Engineer: The target is a bacterial RNase H type-1 domain-containing protein: MAGDPGREWLLMVDGAARGNPGEAGCGAVICNETGAVAEEVCHYLGRATNNVAEYEALLVGLEGVLRLGGRRLRIQSDSELLVRQLTGQYRVRDEKLKKLYGKAVSLLRRLDAYRIIHVPREQNRMADRLANRAIDSALKKRAPQRES

The starting nanobody, numbered sequentially, is: QVQLVESGGGLVQAGGSLRLSCAASGRTSSISTMGWFRQAQGKEREFVATIIKIFGMTYYTNSVKGRFTISRDDATNTVYLQMNSLKPEDTAIYYCAAPPPGVVNLRGMGEYFAYWGQGTQVTVSS

Modelled complex:
Amino acid sequence: MAGDPGREWLLMVDGAARGNPGEAGCGAVICNETGAVAEEVCHYLGRATNNVAEYEALLVGLEGVLRLGGRRLRIQSDSELLVRQLTGQYRVRDEKLKKLYGKAVSLLRRLDAYRIIHVPREQNRMADRLANRAIDSALKKRAPQRES
Amino acid sequence: QVQLVESGGGLVQAGGSLRLSCAASGRTSSISTMGWFRQAQGKEREFVATIIKIFGMTYYTNSVKGRFTISRDDATNTVYLQMNSLKPEDTAIYYCAAPPPGVVNLRGMGEYFAYWGQGTQVTVSS
């Protein structure tokens, strides 16, 4: 560990919505600095837009990273909008997204450094599965159960 | 793809002031953090100050707090370091730095900076 610069955690995030807006969920995979999966998180969001789901995934992931003690973070997302907004390249204009952005900034500023990378969807499958699992689980709870 | 050019260095008596400038050119739209480092002869390069656009915040090493102010002019892609109450210990080559695209460096950690200027000499005489 050369001067303790190699304690970079990995956070993979994805939001899913079935419709825009539609039934939505978010997922996050947290890997510690050794590459081991430290935590997986998913939440059902009710009805939301794709962009809201992407931000919610980031928020639950950041809360987890900070709780687990991560301070240097690589963030992966398949949302170009999220990536550009969180590096200061794009302005956040939507009022609902402004609130979520503000929450994300409050968590990010507790880190020592971060990098955020856009990845193709096929490179973000673990987080995608968690987001969809949250939706599927919620929808199953609303259907009548018939056991014999 | 980012070039950084420092200016404003020089010789000044203890107690005096200097203002350094760092002009950034190239693909600057992805730069959210800029910082100043300094290197005294025979010493390791050390962090001085950083300005983080996305958070609207600044961060300083303890030895310069209250004396140095980092600021940014987005219209000209220029970052400034106003240095007041200068001491002989402030004598160094001052470097402007920026991280690669997608990186935000809140604590001025040198390993997160990829682009460096040529440096400008500041000499403070006693």
């Amino acid at each position: 560990m050369a001067g303790d610069p190699g304690r970079e955690w990995l956070l993979m995030v994805d939001g899913a919505a079935r419709g825009n807006p539609g039934e939505a969920g978010c997922g996050a995979v947290i890997c510690n600095e050794t590459g081991a999966v430290a935590e997986e998180v998913c939440h059902y969001l009710g009805r939301a837009t794709n962009n809201v789901a992407e931000y919610e995934a980031l928020l639950v992931g950041l809360e987890g990273v900070l709780r687990l003690g991560g301070r240097r973070l690589r963030i992966q997302s398949d949302s170009e909008l999220l990536v550009r907004q969180l590096t200061g390249q794009y302005r956040v204009r939507d009022e609902k997204l402004k609130k979520l952005y503000g929450k994300a900034v409050s968590l990010l500023r507790r880190l020592d450094a971060y990098r955020i990378i856009h990845v193709p969807r096929e490179q973000n499958r673990m987080a995608d599965r968690l987001a969809n699992r949250a939706i599927d689980s919620a929808l199953k709870k609303r259907a009548p159960q018939r056991e014999s | 793809q980012v070039q950084l050019v420092e200016s404003g260095g020089g010789l000044v008596q203890a107690g005096g002031s200097l203002r350094l400038s760092c002009a950034a050119s190239g693909r600057t739209s992805s730069i959210s953090t800029m910082g100043w480092f300094r290197q005294a002869q025979g010493k390791e390069r050390e962090f001085v100050a950083t300005i983080i656009k996305i958070f609207g915040m600044t961060y300083y090493t303890n030895s310069v707090k209250g004396r140095f102010t980092i600021s940014r002019d987005d219209a000209t892609n220029t970052v400034y370091l106003q240095m007041n109450s200068l001491k002989p210990e402030d004598t160094a080559i001052y470097y402007c730095a920026a991280p690669p695209p997608g990186v935000v460096n809140l604590r001025g950690m040198g390993e997160y900076f990829a682009y460096w200027g040529q440096g400008t000499q500041v000499t403070v005489s006693s």

Analyst: All structures and binding changes here come from computational prediction, not laboratory measurement.

Engineer: The first step is S32N+F55Y. Binder S32 grazes target T87, while F55 rests against target V105, L108, R109 and Y114. Does predicted affinity rise or fall?

Analyst: It falls sharply. N32 hydrogen-bonds to target T87's backbone, and Y55 to target Y114, but Y55 loses L108. A hydroxyl may suit this largely hydrophobic patch poorly, though either mutation could be responsible.

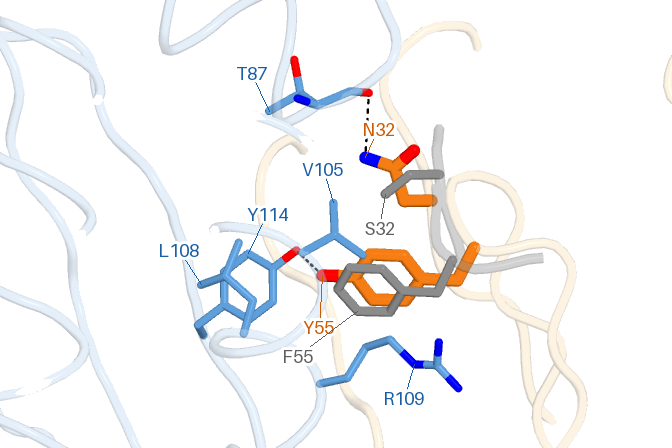
S32N+F55Y near target T87, V105, L108, R109 and Y114, with old side chains gray, new ones orange and target residues blue. Throughout, dashed lines are the polar contacts of just the one model drawn; the text goes by what most predictions agree on, which may be fewer bonds.

Engineer: Next is S32T+E111D. Binder S32 skims target T87; E111 touches target P5 and forms a salt bridge with R72. True or false: predicted binding changes very little.

Analyst: False; it improves, making this the running best. T32 sits against target T87, while D111 keeps the bridge and meets target G3. Binder Y112 gains target R115, although several contacts elsewhere disappear. Threonine's added methyl and the shorter acid may both fit more snugly.

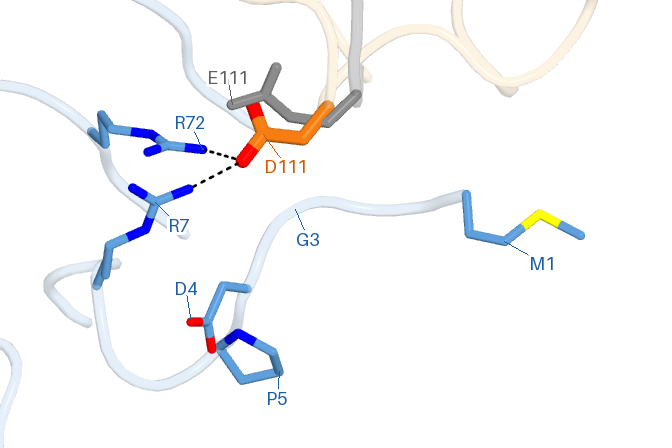
E111D beside target G3, P5 and R72.

Engineer: Hypothetically, would M57S+A114D make binding worse or better? Binder M57 leans on target R109, and A114 has no lasting contact.

Analyst: Worse, by prediction. S57 hardly reaches target R109, and binder D114 makes no lasting contact either. Serine is probably too short to cover the arginine's hydrocarbon stem.

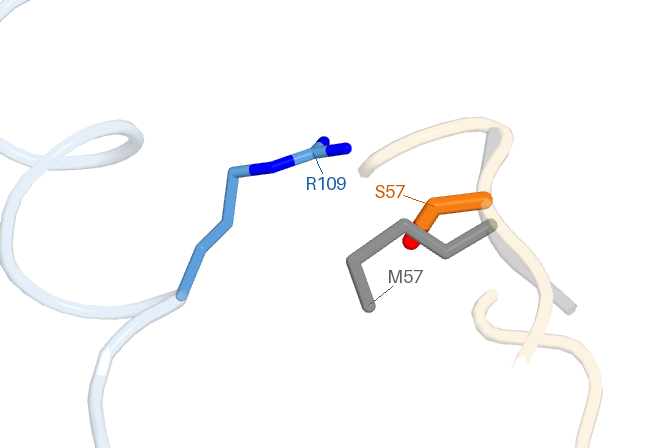
M57S beside target R109.

Engineer: Take M57I+R107K. Binder M57 touches target R109; R107 lies against target D112, their backbones hydrogen-bonded. True or false: this would outperform the running best.

Analyst: False, it is predicted to underperform. Both residues keep those contacts, and K107 adds a salt bridge to target D112, while binder Y112 loses target R115. The contacts don't clearly explain the decline.

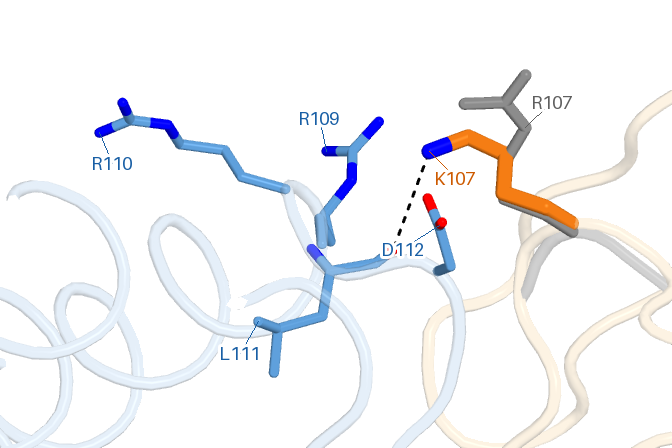
R107K near target R109 and D112.

Engineer: Does L106K+Y112H gain or lose affinity? Binder L106 touches target L111, D112 and Y114, with a backbone hydrogen bond to D112. Binder Y112 hydrogen-bonds to target E8 and contacts R72, A113 and R115.

Analyst: It loses a great deal of predicted affinity. The variant cannot be placed reliably, so its contacts are unknown. Trading leucine for a charge and shrinking the aromatic ring could each disrupt packing.

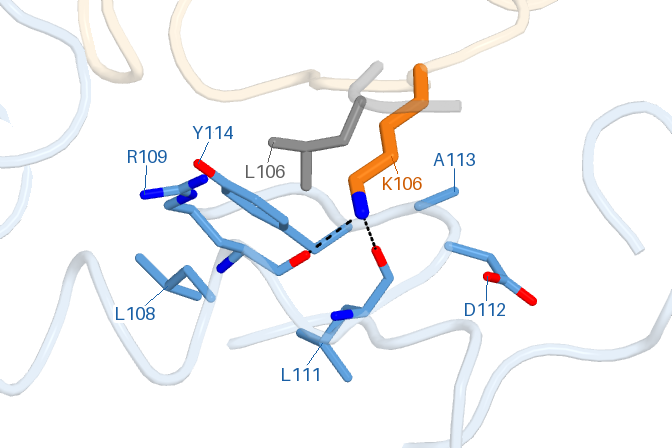
L106K near target L111, D112 and Y114.

Engineer: Now R107F+F113S. Binder R107 has its backbone bond and packing with target D112, while F113 only brushes target M1. True or false: binding changes very little.

Analyst: False; predicted binding deteriorates greatly, with no trustworthy binding arrangement. Phenylalanine may be a poor neighbor for target D112, or binder F113 may be needed to support the CDR3 loop.

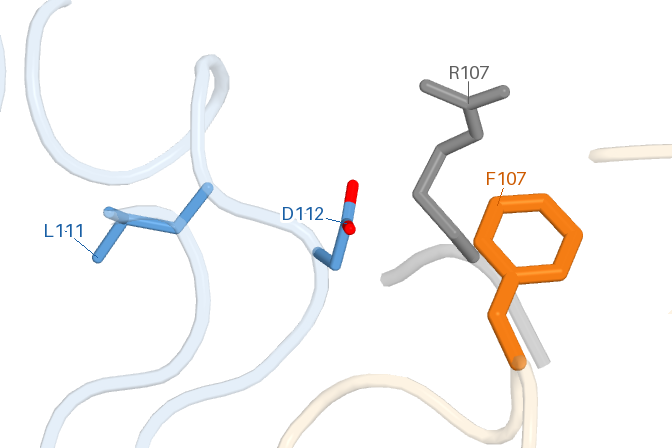
R107F near target L111 and D112, with the variant overlaid on the earlier design's pose.

Engineer: Would T32N+D111Q be worse or better? Binder T32 touches target T87, and D111 contacts target G3 and bridges to R72.

Analyst: Much worse in the prediction. N32 again bonds to target T87's backbone, but Q111 only grazes target R72. A neutral amide cannot form the salt bridge, a likely cost, and asparagine at 32 has now accompanied a large drop twice.

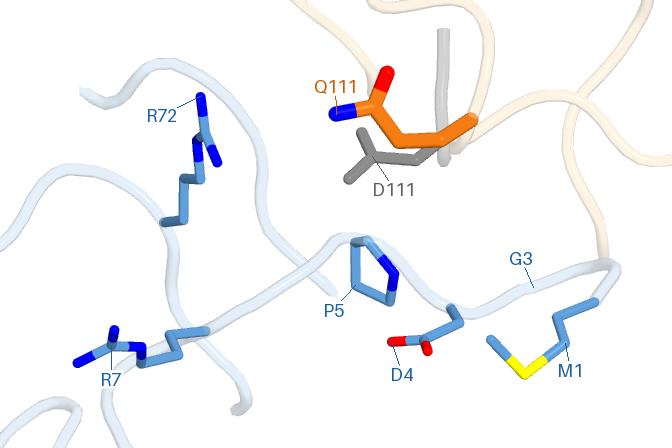
D111Q near target G3, P5 and R72.

Engineer: Consider L106F+D111S. Binder L106 meets target L111, D112 and Y114, while D111 pairs with target R72. True or false: this would beat the running best.

Analyst: False, it is expected to fall behind. F106 reaches target L108 and R109, just as binder F55 loses both, suggesting that the rings compete for space. S111 gives up the bridge and only skims target D4.

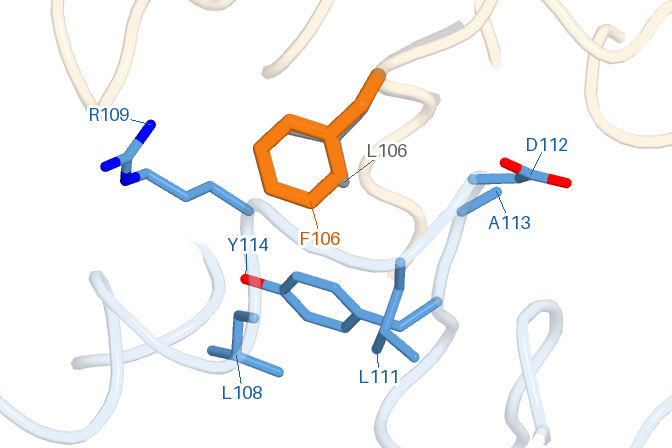
L106F among target L108, R109, D112 and Y114.

Engineer: Does M109L+G110E gain or lose affinity? Binder M109 touches target D112, and G110 has no persistent contact.

Analyst: It gains predicted affinity and becomes the running best. L109 contacts both target R72 and D112, E110 has no persistent partner, and binder D111 loses target G3. Leucine may fit this spot better, while glutamate could steady the loop or complement nearby positive charge. Their contributions cannot be separated.

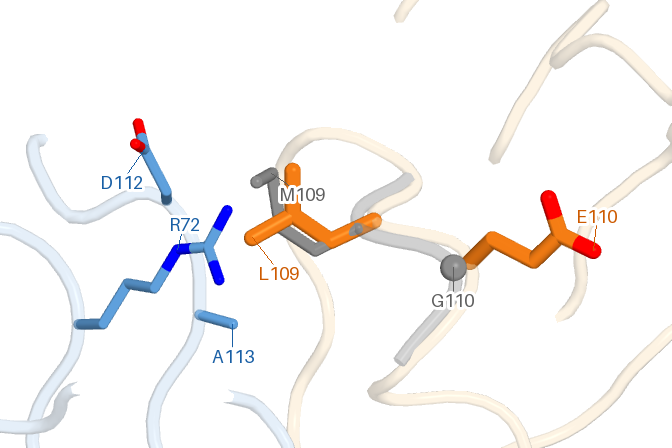
M109L+G110E near target R72, D112 and A113.

Engineer: Then I54V+L106R. Binder I54 covers target T87 and G88; L106 now touches target R109, L111, D112 and Y114. True or false: binding hardly changes.

Analyst: False; computed binding deteriorates steeply. V54 keeps its partners. R106 adds hydrogen bonds to the target backbone and a salt bridge to D112, but leaves Y114, while binder F55 loses target L108 and R109. The polar gains apparently cannot repay the lost hydrophobic packing.

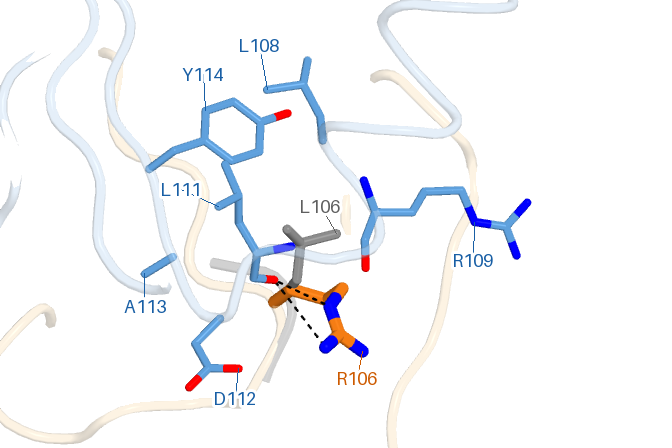
L106R near target R109, L111, D112 and Y114.

Engineer: Would F55Y+L106V hurt or help? Binder F55 spans target V105, L108, R109 and Y114, sharing the last two with binder L106.

Analyst: It is predicted to hurt. Y55 hydrogen-bonds to target Y114 but retains packing only with V105, and the smaller V106 loses target L111. Both seem to leave the patch less well covered.

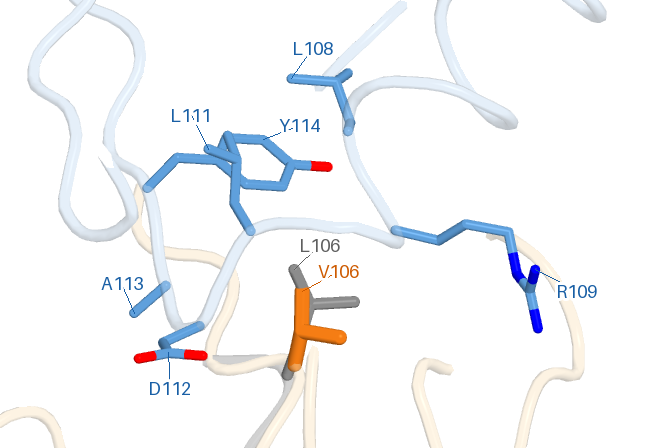
L106V near target R109, L111, D112 and Y114.

Engineer: Next, T32I+D111A. Binder T32 rests on target T87, and D111 bridges to target R72. True or false: this would outperform the running best.

Analyst: False, it trails badly in the prediction. I32 still touches target T87, but A111 merely brushes target G3 and P5, and binder F55 loses target L108. Removing the salt bridge is a plausible cause, though isoleucine may contribute.

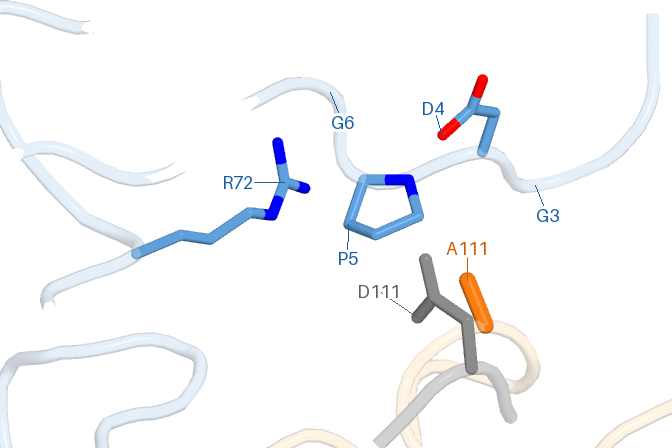
D111A near target G3, P5 and R72.

Engineer: Does F55L+D111G gain or lose affinity? Binder F55 fills the patch from target V105 to Y114, and D111 pairs with target R72.

Analyst: Predicted affinity drops. L55 keeps target V105, L108 and R109, adding a backbone-mediated hydrogen bond with R109, but loses Y114. G111 has no stable contact. The missing ring and missing charge may both matter.

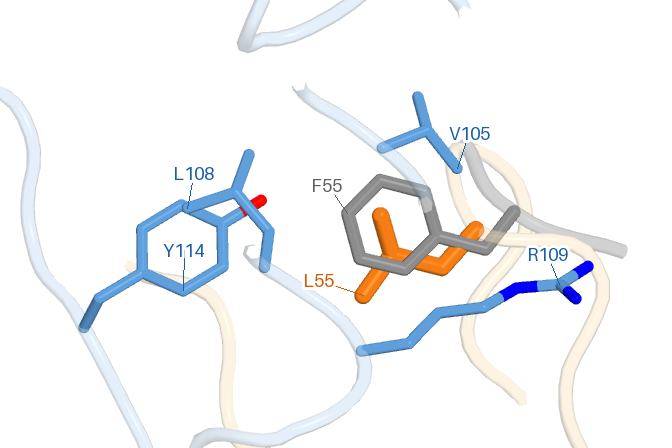
F55L among target V105, L108, R109 and Y114.

Engineer: Take T32Y+I54L. Binder T32 and I54 both touch target T87, and I54 also meets G88. True or false: binding stays about the same.

Analyst: False; modelled binding weakens. Y32 keeps target T87 and hydrogen-bonds to Q89, but L54 makes only glancing contacts. Binder G102 also loses its backbone bond to target I116, so the altered shapes may shift the nanobody.

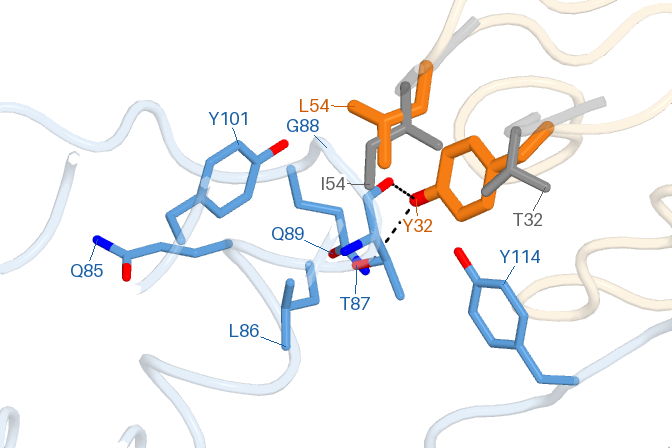
T32Y+I54L near target T87, G88, Q89 and Y101.

Engineer: Would G102A+Y112F be worse or better? Binder G102 bonds backbone to backbone with target I116. Binder Y112 touches target P5, E8, R72 and A113, hydrogen-bonding to E8.

Analyst: Far worse, as predicted. A102 keeps its bond, but F112 retains only target R72 and A113. The tyrosine hydroxyl probably anchors the ring to E8, although alanine could also strain the loop.

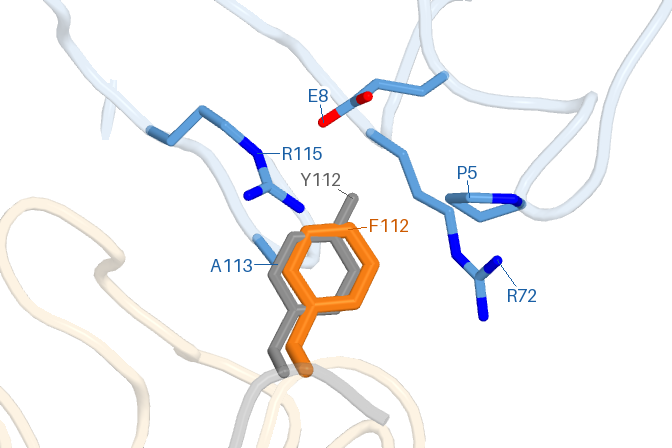
Y112F near target P5, E8, R72 and A113.

Engineer: Which design is best overall?

Analyst: The one carrying S32T+M109L+G110E+E111D, predicted to bind far better than the start, with a confidently modelled interface: QVQLVESGGGLVQAGGSLRLSCAASGRTSSITTMGWFRQAQGKEREFVATIIKIFGMTYYTNSVKGRFTISRDDATNTVYLQMNSLKPEDTAIYYCAAPPPGVVNLRGLEDYFAYWGQGTQVTVSS

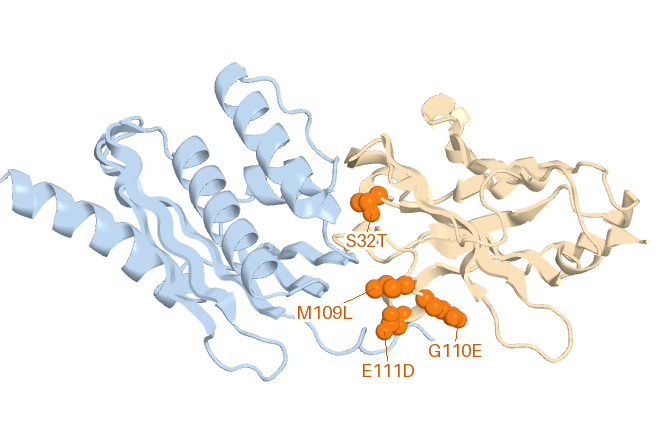
The final complex, with the target pale blue, the binder pale orange and side chains differing from the start as orange spheres.

Engineer: What does this target want from a binder?

Analyst: The predictions favor a CDR3 whose G102, V104, L106 and R107 make backbone hydrogen bonds with target I116, Y114 and D112. Beside it, they favor hydrophobic F55 and L106 covering the patch around target L108, R109 and Y114, with M57 against R109. Around target R72, they favor binder L109 for packing, D111 for the salt bridge and Y112 for its hydrogen bond to E8. Binder T32 and I54 suit target T87.

They disfavor neutralizing binder position 111, replacing Y112, or changing the size or polarity of F55 and L106, even when new hydrogen bonds appear. Because every step pairs two mutations, each single-position preference remains an inference.